# A two-helix minibinder for pyridoxal phosphate homeostasis protein

The surface this minibinder covers on bacterial pyridoxal phosphate homeostasis protein is mostly helical, with a few loop residues alongside. It mixes charged and polar side chains with aromatic rings and a leucine. Every structure here comes from a model, and every effect on binding is computed from those structures, not measured.

The target sequence: MIAENLAEINNRIKKATEKSPQINKDVTLVAVSKTFPSSSIREAYQAGQKIFGENKVQEALDKIDECKDLSEAEFHMIGHLQSNKVKYIPGVFKLIHSVDRKSLVKEMHKRFYREGRKQDILVQVNLALEEQKGGVNQTNLDDLLEYILQCNSLNLRGFMLMPPFLENPEDNRYLFAKMYELFAQYKDQFEKSGTEGFDTLSMGMSADFEIAVEEGSNMVRVGSKIFGQRNYNK

The starting binder, 84 residues long: NEELIDLEWMLKASYEAIAENQRKVSKLKKKLAKKIATADPGSKKDRKEIADLINAIEKLQRIIRKLFKQVEELKREIAEAEAQ

Predicted structure:
Amino acid sequence: MIAENLAEINNRIKKATEKSPQINKDVTLVAVSKTFPSSSIREAYQAGQKIFGENKVQEALDKIDECKDLSEAEFHMIGHLQSNKVKYIPGVFKLIHSVDRKSLVKEMHKRFYREGRKQDILVQVNLALEEQKGGVNQTNLDDLLEYILQCNSLNLRGFMLMPPFLENPEDNRYLFAKMYELFAQYKDQFEKSGTEGFDTLSMGMSADFEIAVEEGSNMVRVGSKIFGQRNYNK
Amino acid sequence: NEELIDLEWMLKASYEAIAENQRKVSKLKKKLAKKIATADPGSKKDRKEIADLINAIEKLQRIIRKLFKQVEELKREIAEAEAQ
Repeated sequence: MIAENLAEINNRIKKATEKSPQINKDVTLVAVSKTFPSSSIREAYQAGQKIFGENKVQEALDKIDECKDLSEAEFHMIGHLQSNKVKYIPGVFKLIHSVDRKSLVKEMHKRFYREGRKQDILVQVNLALEEQKGGVNQTNLDDLLEYILQCNSLNLRGFMLMPPFLENPEDNRYLFAKMYELFAQYKDQFEKSGTEGFDTLSMGMSADFEIAVEEGSNMVRVGSKIFGQRNYNK
Repeated sequence: NEELIDLEWMLKASYEAIAENQRKVSKLKKKLAKKIATADPGSKKDRKEIADLINAIEKLQRIIRKLFKQVEELKREIAEAEAQ
């Protein structure tokens, strides 16, 4: 049952915060609703869940429209965002997690500024080898962040990490710890230069969210443990 | 026409961002001056705070310089678009 699953997940999150290096122990649960119908979103909302994550713009737009009566529901974009989809999303997502390149930032800034919108974003960071497809590597991170800071229609709220899936989730603990150290360094730098609101570290998913919270995540993205297994048509 | 509209919006955004960052620099320069006036020269903590403020100012000034370069690029692109 979605309500029972949510209660269990939130209890496990709360317990994991006892070991977190974060001063603020609040952790946000993003219910990953990709591939699930709006009826599943309604059920989770009735159980108290307000924040949902989607991977694809068109699917998200359809569900948001179907759920427009859920006045407190907020949707995050957590999947790869194509630049040609940016024109459809001013005012749509509370937070975009997947920002990882200048070409996307340029298009977002142009479109959102023209429409009078400010957009909260996270930068997706790739701490692994450069051959992985998603995220900006550390070599290019400063340059991307500096460009974002030139774009006054975008509010940089923090980082997102997508670690590899591992059979033993404990094997990702070092990567979560490394991500937290990087986040804390940039948070300190931004506070000293007057950039407010850099406060969000989105990492941890169904298999490893407790480990991620223990290592400093304050936003986790859980899907199947909430909604059950998906029935994909190929 | 649509290209020219986009370019003029981006020029406006760039000037706004310059003004915002110039205000941040002004605030940090006041904080730096106050810290220099009250710091103990022998304190490692005070020296680090001053160095951090100087570094923050320099990073913001770099952003401002990049924005001015962007303004000049946008002005050139606008002139080219108007010549069509």

The binder's first helix lies against target K110, Y113 and R114, while its second runs past target E146, Q150, K192 and S193. Residues belong to the binder unless marked as the target's. Each mutant is compared with the baseline, the best design so far.

1. What does I63->L do in the second helix? Predicted binding is far weaker. I63 rests against target L149, but with leucine the model cannot place the binder reliably. The two side chains are equal in size, so the position of the branch probably matters.

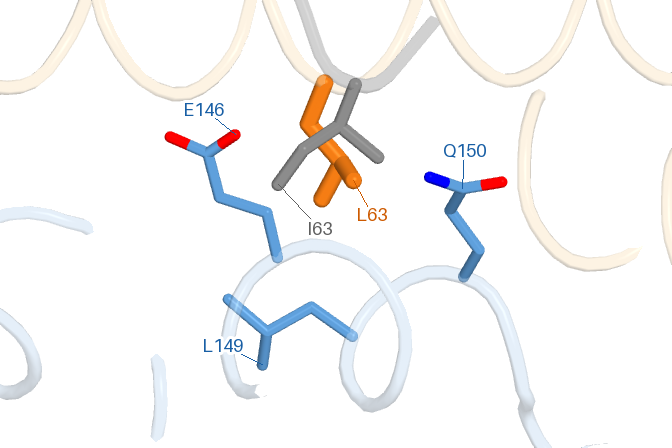
I63->L near target E146, L149 and Q150, with the old side chain gray, the new one orange and target residues blue. The close-ups each come from a single predicted structure, whose polar contacts are dashed; the text goes by what most predictions agree on, which may be fewer bonds.

2. How do L60->F and R62->P fare together? They are expected to reduce affinity sharply. L60 touches target S193 and R62 forms a salt bridge with target E146, whereas the mutant has no dependable binding mode. Proline removes the charge and tends to break helices, though phenylalanine's bulk may share the blame.

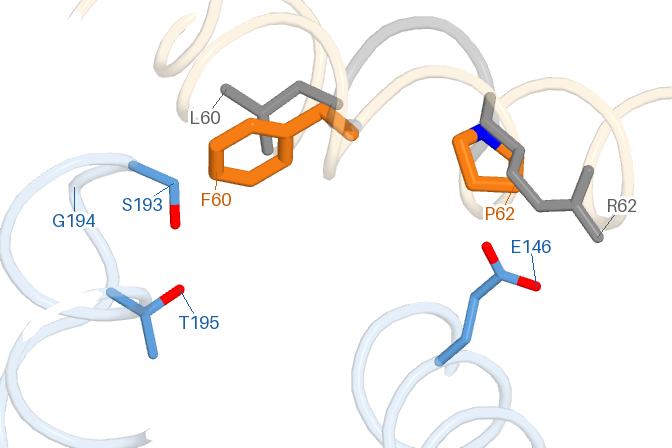
L60->F and R62->P laid onto the baseline pose, near target E146, S193, G194 and T195.

3. What about K24->E with D52->T? This mutant is much less likely to bind, by the model, and its placement is uncertain. In the baseline, K24 grazes target S193 to T195, and D52 pairs with target K192. Losing that salt bridge could be costly, as could reversing the charge at position 24.

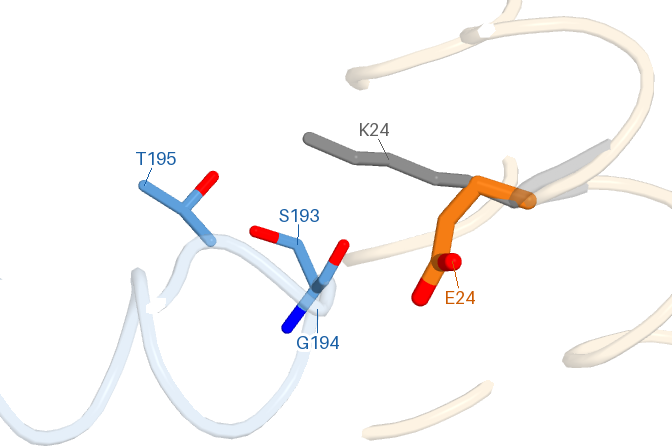
K24->E overlaid on the baseline pose, beside target S193, G194 and T195.

4. What happens with L60->V? Predicted binding is stronger. Valine only brushes target S193, where leucine sits snugly, but K24 now settles against target G194. The shorter side chain may let the binder seat better beside this loop. V60 joins the baseline.

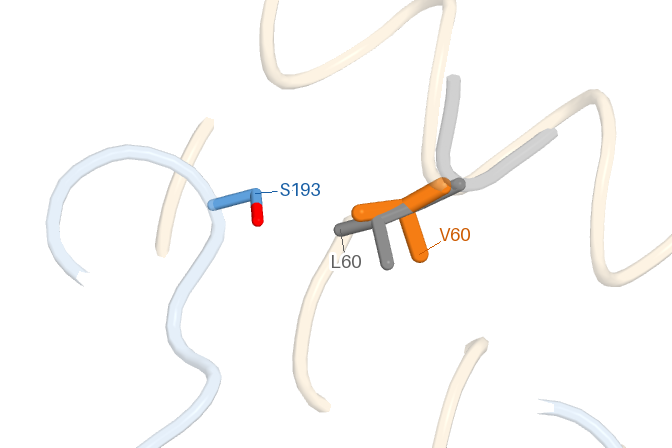
L60->V beside target S193.

5. How does the binder take K59->D and I63->W? Modelled affinity falls steeply, and no convincing complex emerges. K59 hydrogen-bonds to target Q189, and I63 lies against target E146 and Q150 in this baseline. Aspartate may be repelled by target E146, or tryptophan may be too large for the space.

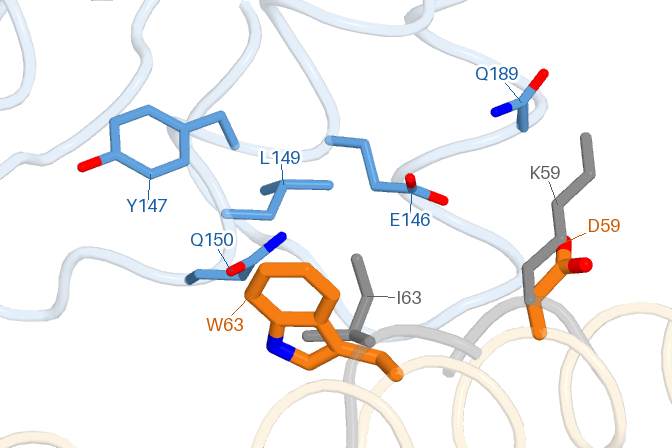
K59->D and I63->W laid onto the baseline pose, near target E146, Y147, L149, Q150 and Q189.

6. What comes of A13->V plus K59->L? Predicted binding is much weaker, with the binder's position left unresolved. A13 fits against target Y113, where valine could be crowded, and leucine cannot make lysine's hydrogen bond to target Q189. Neither effect is isolated here.

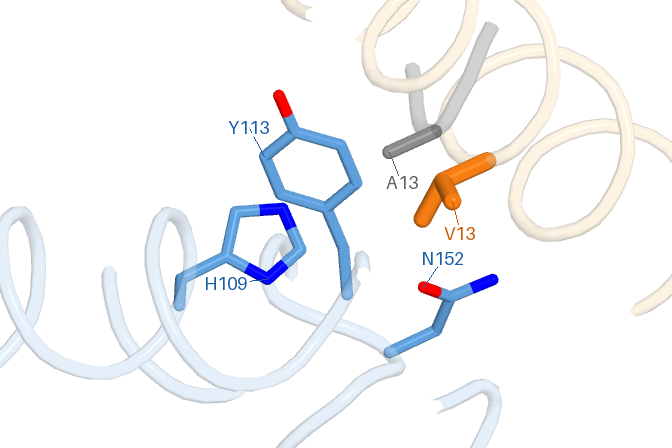
A13->V among target H109, Y113 and N152.

7. Do I5->Y and E16->S change the first helix's prospects? They are expected to reduce affinity greatly. I5 only skims target R114, while E16 hydrogen-bonds to target Y113 and N152. The mutant cannot be docked with confidence. Serine is probably too short to keep both bonds, although the added tyrosine may also interfere.

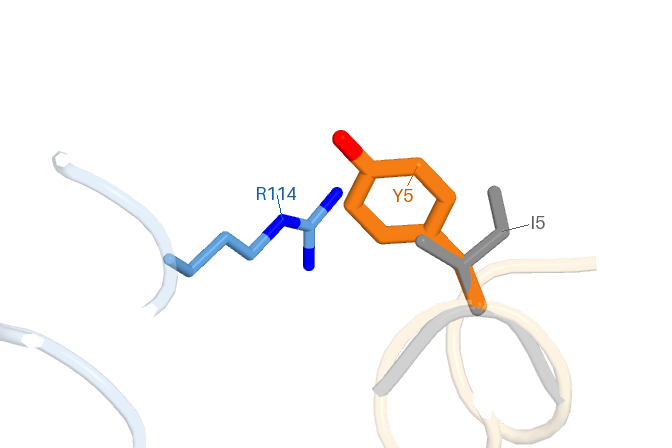
I5->Y superimposed on the baseline pose, next to target R114.

8. What is the effect of W9->Q with M10->I? Binding becomes far less likely, by the model, which finds no trustworthy arrangement. W9 covers target Y113 and R114, and M10 reaches target H109, K110 and Y113. Polar glutamine, or stiff isoleucine in place of flexible methionine, could spoil this packing.

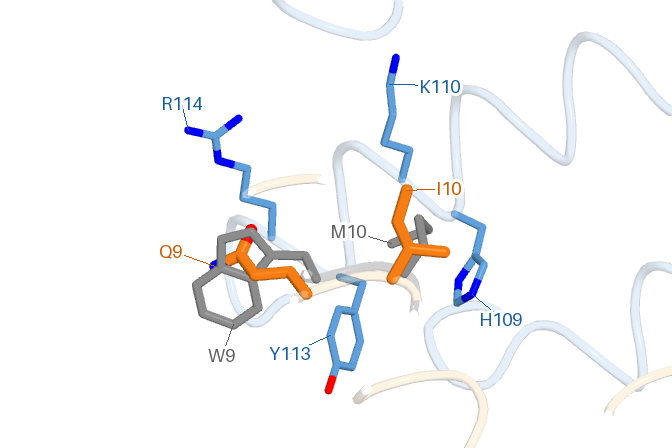
W9->Q and M10->I laid onto the baseline pose, facing target H109, K110, Y113 and R114.

9. And W9->L on its own? This replacement is expected to enhance affinity. Leucine keeps the contacts with target Y113 and R114, suggesting that a large ring is unnecessary. D6 loses its salt bridge to target K110 and A17 its contact with target N152, so the contacts do not explain the gain. L9 is carried forward.

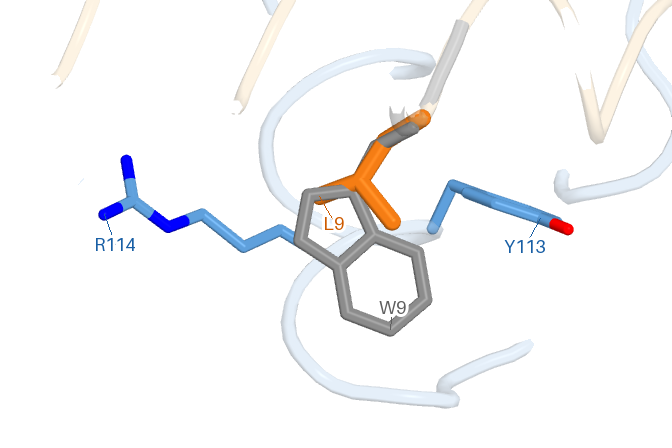
W9->L beside target Y113 and R114.

10. What does V60->H do? Predicted binding is weaker. Valine hardly reaches target S193, whereas histidine hydrogen-bonds to its backbone. However, K24 comes away from target G194 and L28 from target S193. The new bond apparently does not repay the packing lost around it, and valine stays.

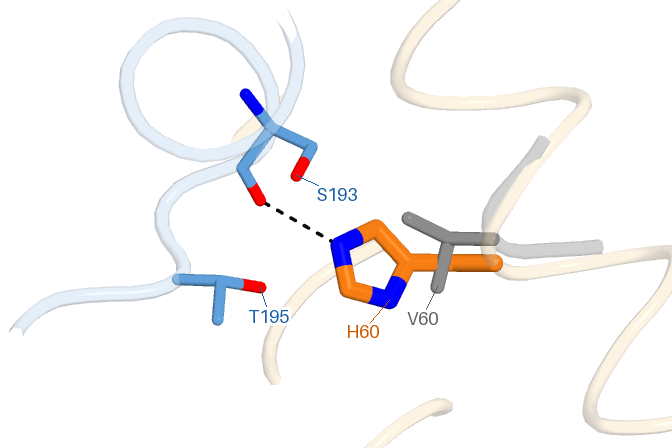
V60->H near target S193 and T195.

11. Does Q70->L make a difference? Predicted binding is about the same. Glutamine makes glancing contact with target Y147 and Q150, and leucine finds no lasting partner. Little seems to be lost or gained, and the baseline keeps Q70.

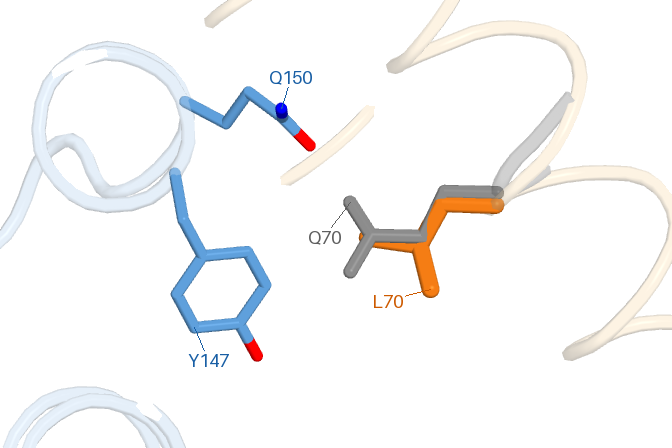
Q70->L near target Y147 and Q150.

12. How does K12->L fare? The mutant is far less likely to bind, by the model. K12 scarcely meets target Y113, and leucine has no consistent target contact. Yet the binder shifts, separating K24 from target G194 and L28 from target S193. The local contacts do not explain why it moves.

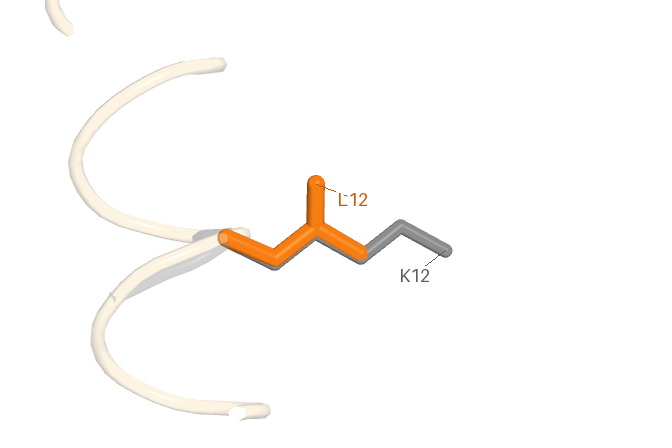
K12->L, with the baseline binder laid onto the mutant's pose.

13. What follows from L67->Q? It is expected to reduce affinity. Both side chains lean on target Q150, and A17 even regains its contact with target N152, so the contacts offer no clear cause. Perhaps a nonpolar side chain is easier to bury here than an amide, which must give up water.

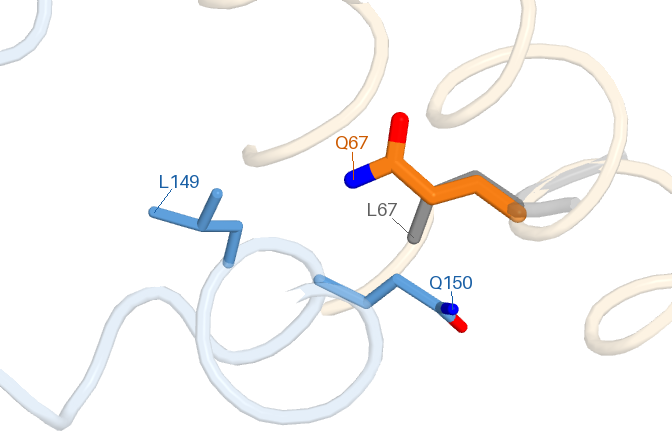
L67->Q beside target L149 and Q150.

14. What if L9->N is combined with A13->Y? Predicted binding is far weaker, and the model settles on no clear complex. L9 and A13 both meet target Y113, with L9 also against target R114. Asparagine offers less nonpolar surface, and tyrosine may not fit where alanine does; either could be responsible.

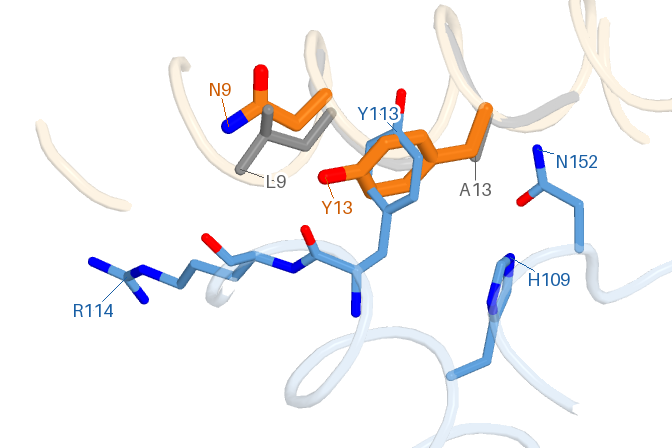
L9->N and A13->Y overlaid on the baseline pose, near target H109, Y113, R114 and N152.

15. How do K59->F and Q70->M perform? This mutant is more likely to bind, by the model. Where lysine touches only target Q189, phenylalanine nestles among target E146, L149, F190 and S193. Methionine lies against target Y147 and Q150, which glutamine merely grazes, and K66 gains contact with target Q150. Better coverage of nonpolar surface is a plausible cause, though neither replacement can take sole credit. Both enter the baseline.

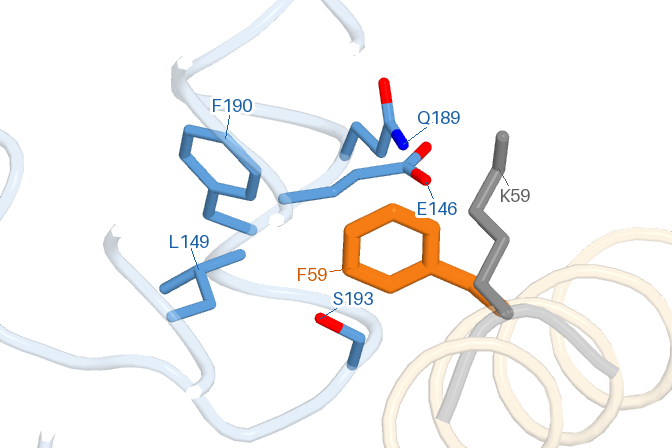
K59->F among target E146, L149, Q189, F190 and S193.

16. What do K48->R and L67->K bring? Predicted binding is weaker. K48 sits near the like charge of target K192, while arginine makes no stable target contact. K67 keeps leucine's contact with target Q150 and adds a hydrogen bond to its backbone, but K66 and M70 both lose their packing there. That loss may outweigh the apparent gains.

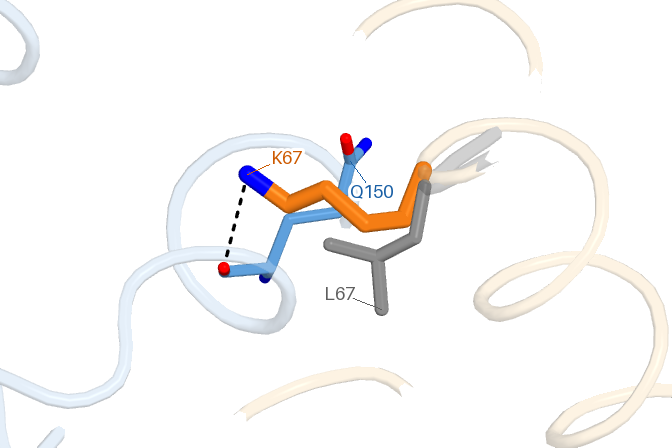
L67->K beside target Q150.

17. What happens with A56->Y and K66->T? They are expected to reduce affinity substantially. Tyrosine extends alanine's contact with target S193 to target K192, which loses its salt bridge with D52 and no longer lies near K48. Threonine still touches target Q150 but lacks lysine's salt bridge to target E146. Either broken charge pair could contribute.

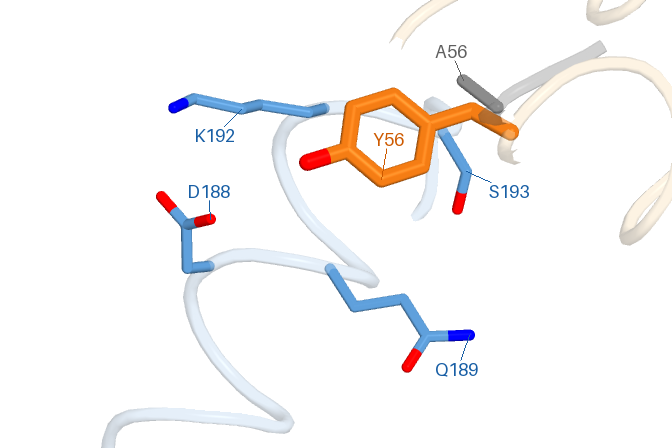
A56->Y near target D188, Q189, K192 and S193.

18. What does I63->Y do? Predicted binding is much weaker. Tyrosine keeps isoleucine's contacts with target E146 and L149 and hydrogen-bonds to the former's backbone. But F59 leaves both residues for target Q189, and K66 loses contact with target Q150. The larger ring seems to crowd its neighbour out of place.

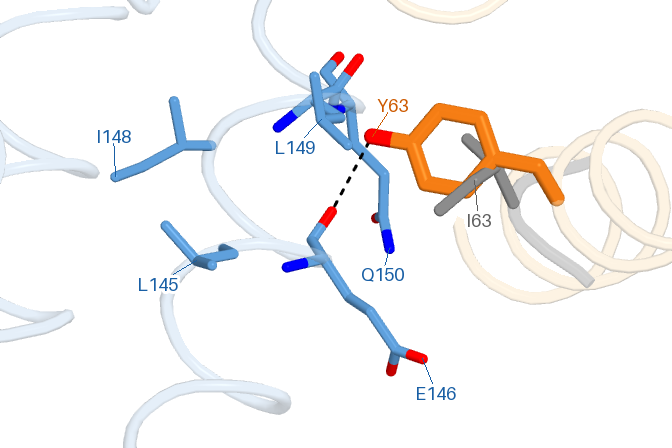
I63->Y among target L145, E146, I148, L149 and Q150.

The best design overall is mutant 15, which carries W9->L, K59->F, L60->V and Q70->M. Its predicted binding is far stronger than that of the starting binder.

Its sequence: NEELIDLELMLKASYEAIAENQRKVSKLKKKLAKKIATADPGSKKDRKEIADLINAIEFVQRIIRKLFKMVEELKREIAEAEAQ

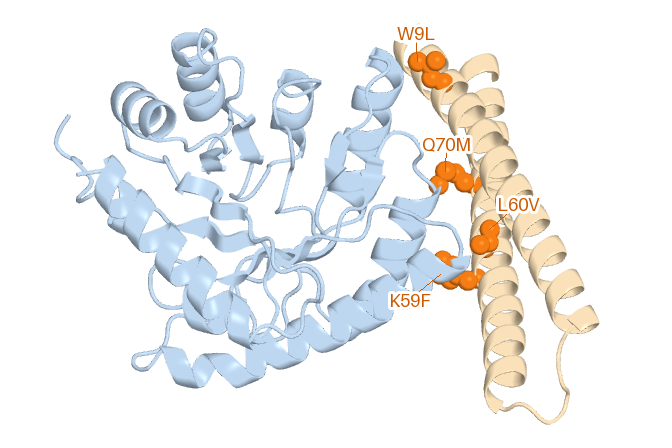
The whole final complex, with the target pale blue, the binder pale orange and side chains that differ from the start as orange spheres.

So what does this target want from a binder? On the first helix, the predictions favor compact nonpolar packing around target Y113, supplied by L9, M10 and A13, with E16 hydrogen-bonding to target Y113 and N152. Leucine is preferred to tryptophan at position 9, while the evidence for the other positions comes only from paired replacements.

On the second helix, they favor isoleucine at 63 against target L149, a small valine at 60 beside target S193, and leucine at 67 against target Q150. F59 and M70 are favored as a pair, reaching target F190 and Y147 respectively. Salt bridges border this packing, from D52 to target K192 and from R62 and K66 to target E146.

The predictions argue against reshaping I63, putting polar side chains at 67 or swapping K12 for leucine, and they suggest caution with rings at 13, 56 and 60 or proline within a helix. They also disfavor gaining a hydrogen bond at the expense of the packing around it.